# Nanobody substitutions against a Bacillaceae YqgQ family protein

Target, a YqgQ family protein from Bacillaceae: MKKTVFEVQQLLKRFGMFVYTGNRLGDLELMEEELHELYDMKMIDQDLYLEARMILKAEMTKERDKYESNN

Starting nanobody, numbered sequentially along the chain: EVQLVESGGGLVQPGGSLRLSCAASGRTFSDYSVGWFRQAPGKGRELVASILSGRGNTYYPDSVEGRFTISRDNAKRMVYLQMNSLRAEDTAVYYCAAISASFSSDDYLYWGQGTQVTVSS

Computed backbone of the complex, before any changes:
């Protein structure tokens, strides 16, 4: 199954936690914080948490690389 | 904190195979999820394989699925990337990176120095 940031967004929306700010790096950081909160509260299991977190970190890396390349 | 060193890169012909190794140091290696990333000239780093801490679930993007296999040996503090059926588009510097399960203001990926893989006839 393809795993994307969209699927992480849908997971967070299920718990009413997704906030769109219009800043992609900032939104990814907020998603990571919200994902961690769900895990701490036992609302998601470890496998889902770790999978979603790796997806977010990979996307943040790509986004930061764009920023460094353009600056 | 964890330190990572990649090895096993080199020059290989299309259709060939290479096995990359990532040696880790630090006390809590088994608690880290590890990813292999690659960076072609002029491109950003992209994830090509990951292996999670815990049960060790793996992930691959479509571009390498079926050709690349990630594995880990926590006792030896090693992560491996077996690359088969290599193509010219796989040419890149390959990095291993580790992410802690803990969350903090300094939470980010820890990176190795990279190892060059060149696929050319």
């Amino acid at each position: 199954m393809k795993k994307t940031v969209f699927e992480v967004q849908q997971l967070l929306k299920r718990f009413g936690m997704f906030v769109y700010t219009g800043n992609r790096l900032g939104d990814l950081e907020l998603m990571e914080e919200e994902l961690h909160e769900l895990y701490d509260m036992k609302m998601i299991d470890q496998d889902l948490y770790l999978e979603a977190r790796m997806i977010l970190k990979a996307e943040m890396t790509k986004e930061r690389d764009k920023y460094e390349s353009n600056n | 904190e964890v330190q990572l060193v990649e090895s096993g890169g080199g020059l290989v012909q299309p259709g060939g195979s290479l096995r990359l190794s990532c040696a880790a140091s630090g006390r809590t290696f088994s608690d880290y999820s590890v990813g292999w990333f690659r960076q072609a000239p002029g491109k950003g780093r992209e994830l090509v394989a990951s292996i999670l801490s815990g049960r060790g679930n793996t992930y691959y993007p479509d571009s390498v699925e079926g050709r690349f296999t990630i594995s880990r040996d926590n006792a030896k503090r090693m992560v491996y990337l077996q690359m088969n059926s290599l193509r010219a588009e796989d040419t890149a510097v390959y990095y291993c990176a580790a992410i802690s399960a803990s969350f903090s203001s300094d939470d980010y990926l820890y990176w190795g120095q990279g190892t060059q893989v060149t696929v050319s006839s």

All structures and binding outcomes here are in silico predictions, not measurements.

## Variant 1

The first substitution is R to W at position 55, in CDR2, where the arginine forms a salt bridge with target D47. The change is predicted to impair binding, and the starting design remains the current lead. No reliable binding pose emerges. Tryptophan cannot pair with an acid as arginine does, which may account for the loss.

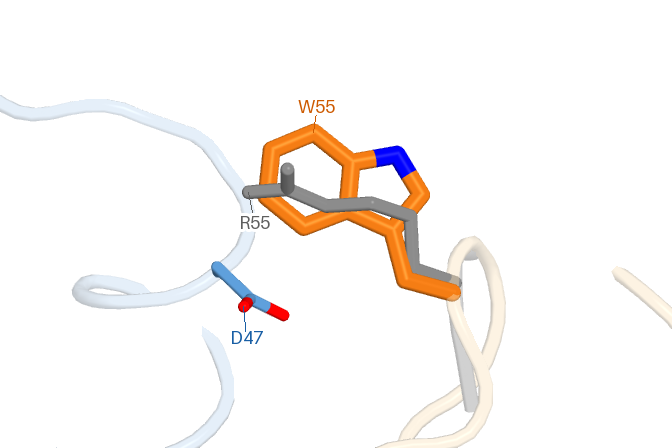
R to W at position 55 near target D47, with the old side chain gray, the new one orange and the target's residues blue. Throughout, dashed lines are the polar contacts of just the one model drawn; the text counts only contacts that most of the models share.

## Variant 2

The same D47-pairing residue goes from R to S at position 55. This variant is also a poorer predicted binder, with no dependable placement on the target. Since large and small neutral side chains both fall short, the starting design may rely on the salt bridge.

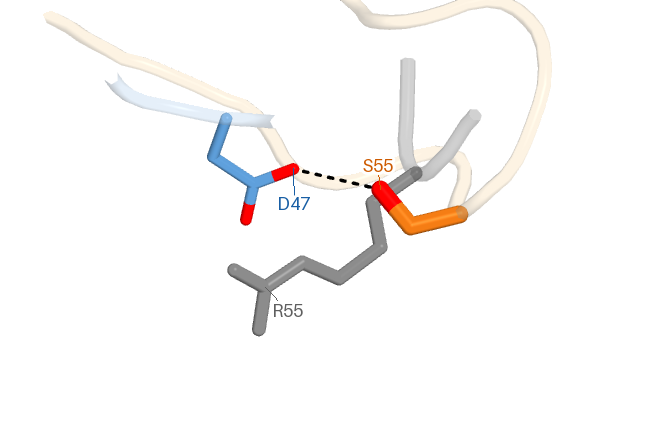
R to S at position 55, beside target D47.

## Variant 3

Further along CDR2 comes N to P at position 57, replacing an asparagine that only grazes target D47. The substitution is predicted to be deleterious. The pose is uncertain, and so faint a contact explains little, though proline could restrict the loop's backbone.

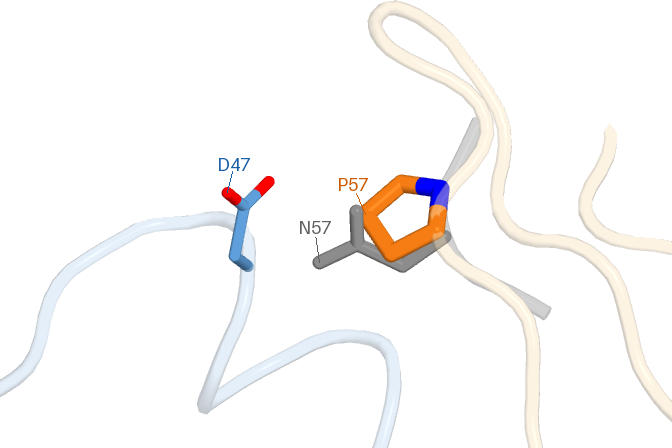
N to P at position 57, with target D47.

## Variant 4

This variant carries G to I at position 54, a CDR2 glycine with no lasting target contact. It is predicted to impair binding. The complex cannot be modelled with confidence. Glycine allows turns that a β-branched residue resists, so the cost may lie in loop shape.

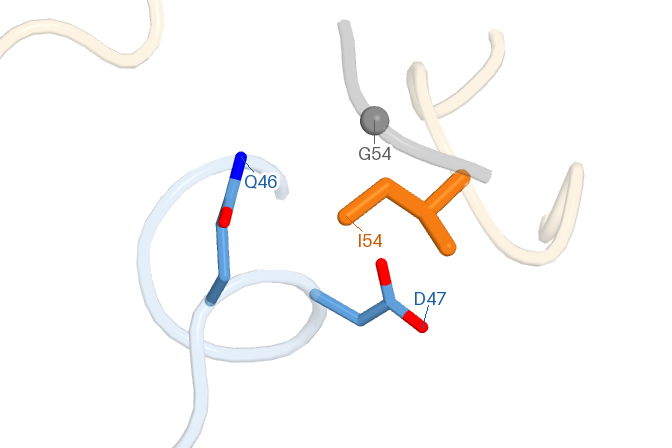
G to I at position 54, near target Q46 and D47.

## Variant 5

Two substitutions come together: R to K at position 55 and Y to V at position 108. The arginine pairs with target D47, while the CDR3 tyrosine has no consistent contact. The result is a poorer predicted binder, without a trustworthy pose. Lysine keeps the charge but has less reach and fewer hydrogen-bond donors, although the loss could equally come from position 108.

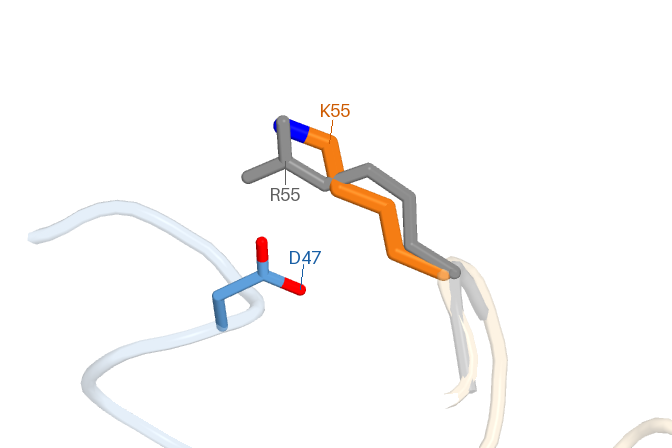
R to K at position 55 near target D47, with the variant laid onto the earlier design's pose.

## Variant 6

The asparagine that brushes target D47 now changes from N to K at position 57. This is predicted to be deleterious, and the starting design is still the current lead. No clear pose forms, so a positive charge near D47 does not seem sufficient. As with proline, the contacts leave the loss unexplained.

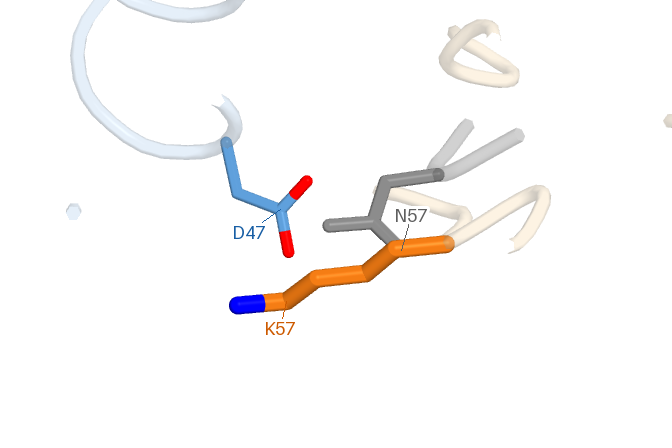
N to K at position 57, beside target D47.

## Variant 7

Next is L to R at position 52, where the CDR2 leucine rests against target L50 and E51. The substitution is predicted to impair binding. The nanobody finds no convincing placement. Despite the nearby acids, a long, charged side chain may be hard to fit so close to the target helix.

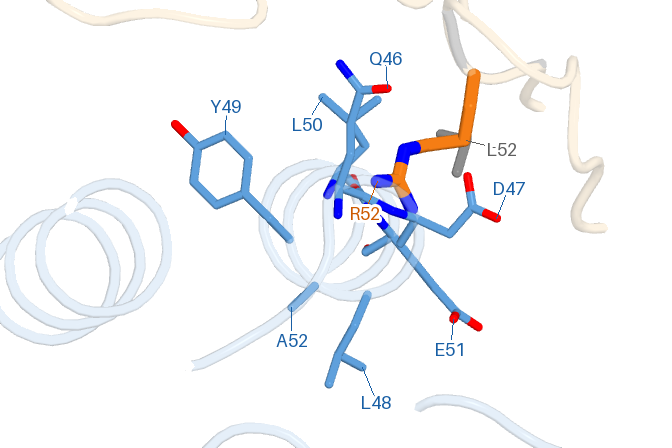
L to R at position 52, laid onto the earlier design's pose beside target Q46 through A52.

## Variant 8

The substitution is S to L at position 53, a CDR2 serine in marginal contact with target L50. The variant is a far better predicted binder and becomes the current lead.

The pose shifts, yet L53 itself makes no steady contact. The gains are elsewhere: framework F37 meets target M54, binder L52 lies against target D47, and binder Y59 hydrogen-bonds to the backbone of target K3. The leucine may act indirectly, by altering how CDR2 sits.

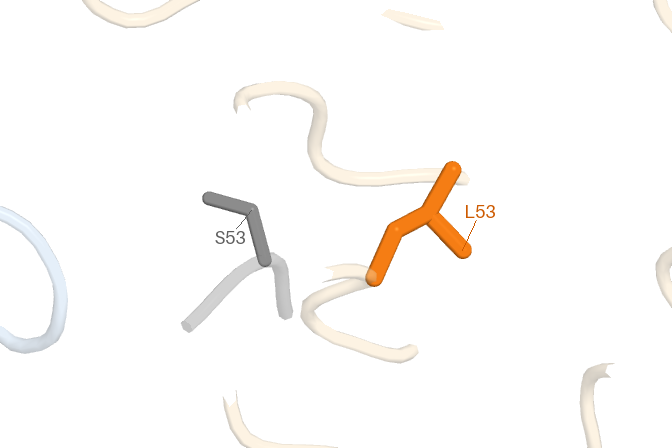
S to L at position 53, with the old binder laid onto the new pose and no target residue close enough to draw.

## Variant 9

This variant combines S to A at position 33, in CDR1, with Y to N at position 59, in CDR2. The serine sits against target L50, and the tyrosine touches target K3 and hydrogen-bonds to its backbone. The pair is predicted to improve binding, and both substitutions pass into the current lead.

A33 and N59 keep those same contacts. Alanine may suit the nonpolar L50 better, and asparagine offers the hydrogen bond with less bulk, but neither can be credited separately.

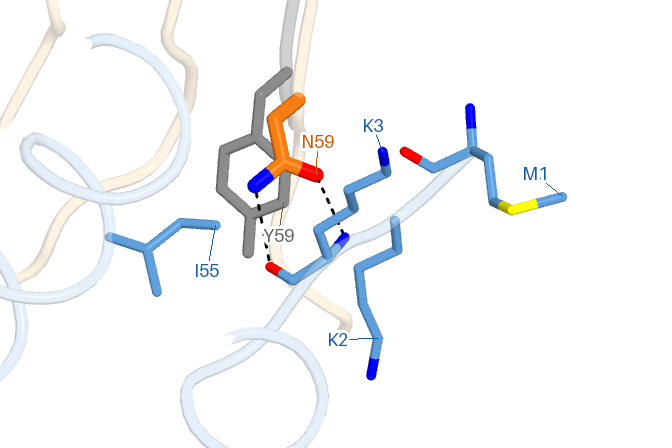
Y to N at position 59, near target M1, K2, K3 and I55.

## Variant 10

N to R at position 59 is paired with D to S at position 107. The asparagine holds target K3. The CDR3 aspartate lies against target K57, forming a salt bridge and a backbone hydrogen bond, but is also near the like-charged target E32.

The combination is predicted to be strongly deleterious. No credible pose remains. Arginine could be repelled by the target's K2 and K3, and serine gives up the salt bridge, so either might be responsible.

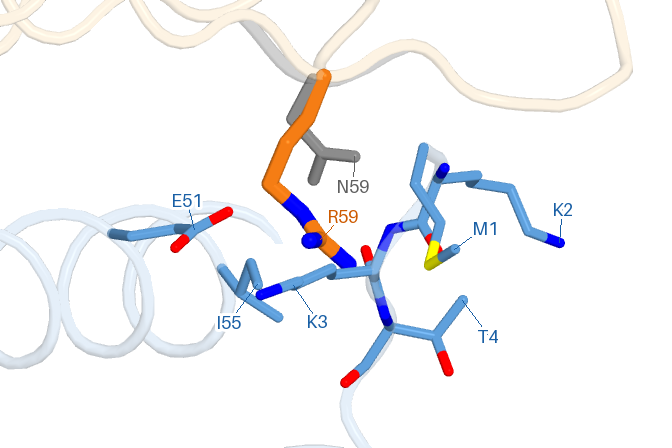
N to R at position 59, laid onto the earlier design's pose near target M1, K2, K3, T4, E51 and I55.

## Variant 11

In CDR3, the change is I to L at position 99, whose side chain lies along target R53 and K57. It is predicted to be neutral and is not carried forward. Leucine keeps both contacts and also reaches target L50 and M54. The two isomers probably cover this surface similarly well, so touching more residues need not bring a gain.

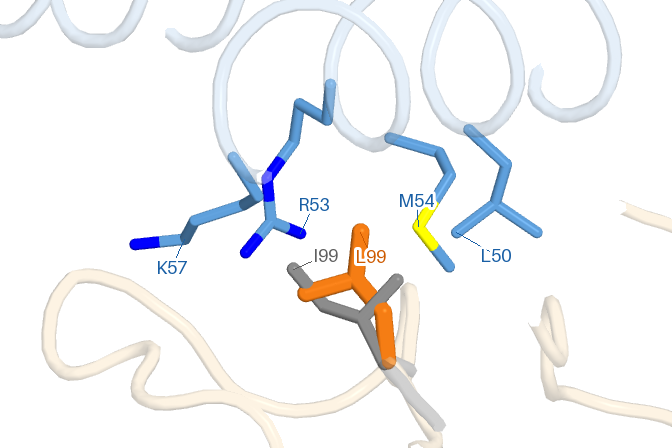
I to L at position 99, among target L50, R53, M54 and K57.

## Variant 12

The substitution is A to S at position 101, a CDR3 alanine nestled among target Y39, Q46, Y49 and L50. Predicted binding is essentially unchanged, so the current lead keeps alanine. Serine loses Y39 but retains the other neighbors, suggesting that a small residue fits here with or without a hydroxyl.

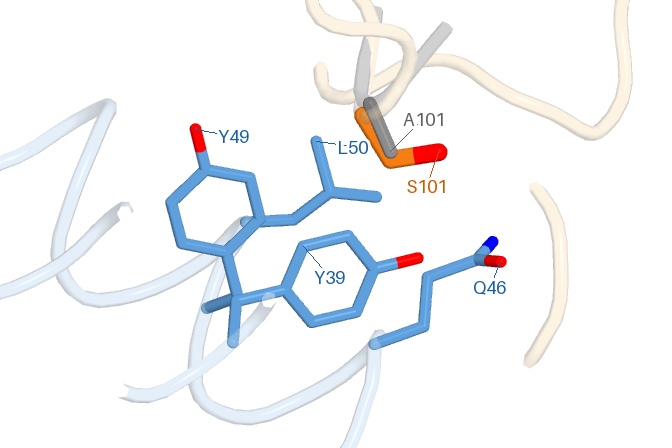
A to S at position 101, with target Y39, Q46, Y49 and L50.

## Variant 13

R to S at position 55 is now tried in the current lead, where the arginine both lies against target D47 and forms a salt bridge with it. This time the substitution is predicted to be neutral, and arginine stays. Serine scarcely reaches D47. The same change hurt the starting design, so the interface after variants 8 and 9 appears less dependent on this charge pair.

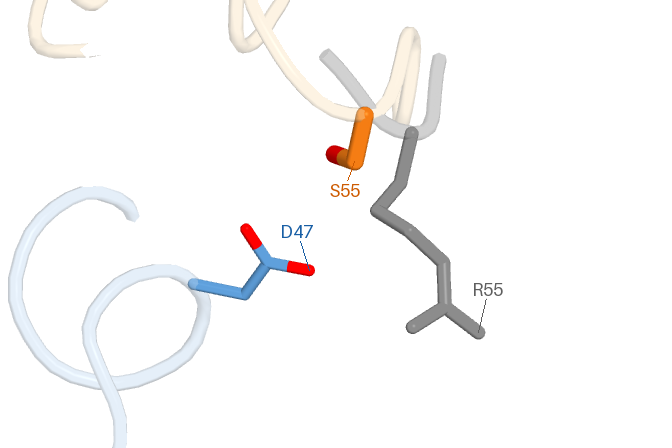
R to S at position 55, next to target D47.

## Variant 14

This variant has L to S at position 52, where the leucine now contacts target D47 and L50. It is a better predicted binder and takes over as the current lead.

S52 hydrogen-bonds to D47. Its neighbor L53 now settles against target Q46 and L50 and forms a backbone hydrogen bond with D47. A small polar residue probably suits the acid and lets the loop approach more closely, which would also fit the earlier loss with arginine.

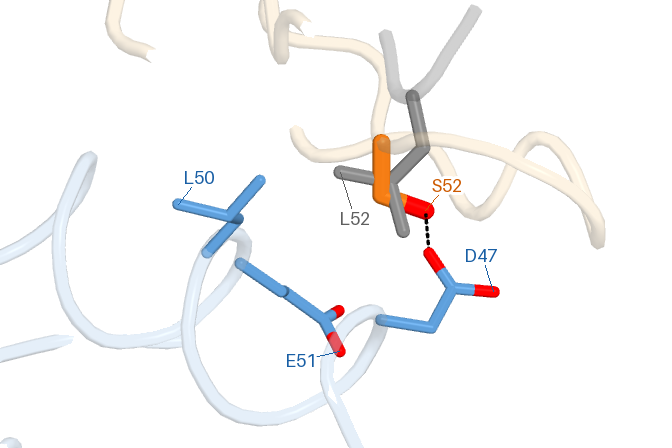
L to S at position 52, near target D47, L50 and E51.

## Variant 15

The substitutions are N to Y at position 59 and I to V at position 99. The asparagine touches target K3 and bonds to its backbone, and the isoleucine rests on target R53 and K57. Together they are predicted to impair binding severely.

V99 keeps both contacts, whereas Y59 loses the hydrogen bond and only skims target M1 and K3. That points toward position 59, but tyrosine made this bond in variant 8, and the smaller valine may contribute too.

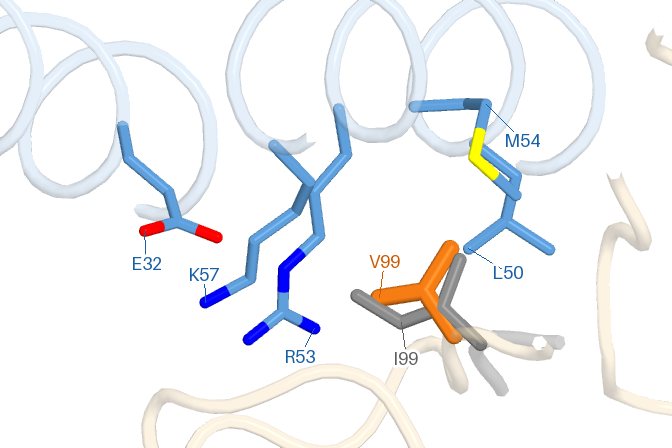
I to V at position 99, with target E32, L50, R53, M54 and K57.

## Variant 16

G to Y at position 35 accompanies F to K at position 103. The CDR1 glycine is just within reach of target M54, and the CDR3 phenylalanine leans on target H36. The variant is a much poorer predicted binder and has no well-defined pose. Tyrosine may crowd M54, while lysine removes an aromatic partner for H36. Their effects cannot be separated.

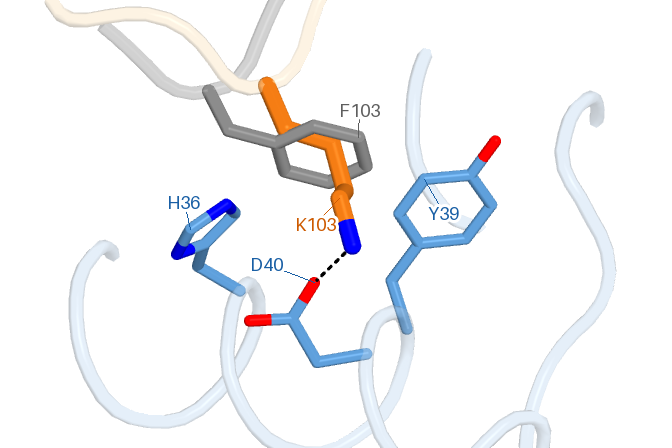
F to K at position 103, near target H36, Y39 and D40.

## Variant 17

Here S to K at position 52 is combined with D to Q at position 107. The serine hydrogen-bonds to target D47, and the aspartate has a backbone hydrogen bond with target K57. The pair is predicted to be highly deleterious, and no reliable complex results. Lysine may be too long for position 52, as arginine seemed to be, but losing the negative charge near K57 could also matter.

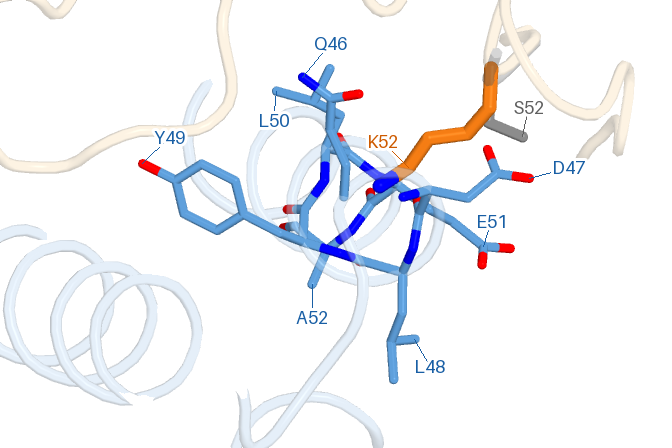
S to K at position 52, laid onto the earlier design's pose beside target Q46 through A52.

## Variant 18

The glycine at the edge of target M54 changes from G to M at position 35. This is predicted to impair binding greatly, and the current lead stands.

M35 does pack against M54, but its surroundings rearrange. Binder A33 trades target L50 for M54, binder F37 trades M54 for T61, binder S50 picks up M54, and binder L53 loses Q46. The added bulk probably pushes the helix out of its earlier fit, in keeping with the tyrosine result in variant 16.

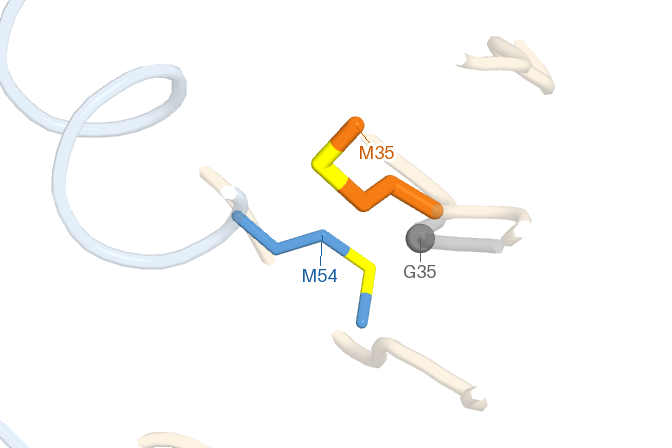
G to M at position 35, against target M54.

## The resulting design

The best design overall is variant 14: EVQLVESGGGLVQPGGSLRLSCAASGRTFSDYAVGWFRQAPGKGRELVASISLGRGNTNYPDSVEGRFTISRDNAKRMVYLQMNSLRAEDTAVYYCAAISASFSSDDYLYWGQGTQVTVSS

It carries S to A at position 33, L to S at position 52, S to L at position 53 and Y to N at position 59. It is a far better predicted binder than the start, although its modelled interface is only moderately confident.

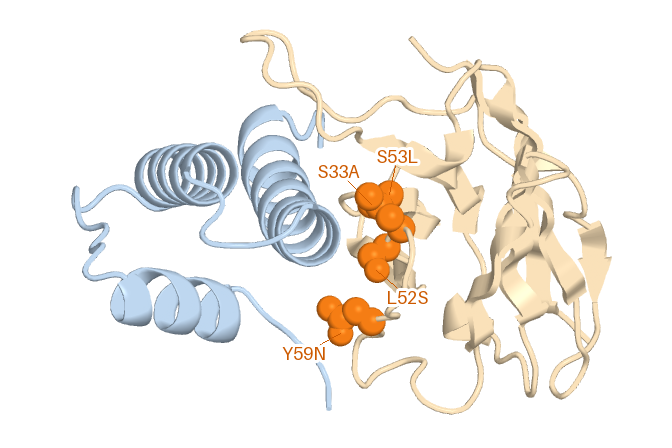
The whole final complex, with the target pale blue, the binder pale orange and the side chains that differ from the start as orange spheres.

## What the predictions favor

The predictions favor a close, largely nonpolar fit along the target helix from Q46 to D65. Binder A33, L53 and A101 cover target L50, while F37 and L109 meet target M54. Binder I99 lies along target R53 and K57, and F103 adds an aromatic contact with H36. The framework extends the surface, with F37 and L47 on target A58, and W111 and R45 on T61. These framework positions are not tested by substitution.

Polar contacts complete the site. Target D47 takes hydrogen bonds from binder S52 and the L53 backbone, favoring a small polar residue at position 52 beside leucine at 53. Binder R55 pairs with target D45 and D47, though it appears dispensable in variant 13, and R45 pairs with target D65. A compact amide at position 59 suits the backbone of target K3, and binder S100 and D107 make backbone hydrogen bonds with target R53 and K57, respectively.

Leucine at position 99 and serine at 101 are tolerated. The predictions disfavor bulk at position 35, long basic residues at 52 and, in the starting design, isoleucine at 54 and proline or lysine at 57. F103 and D107 are prudent to keep, although the evidence comes only from paired substitutions.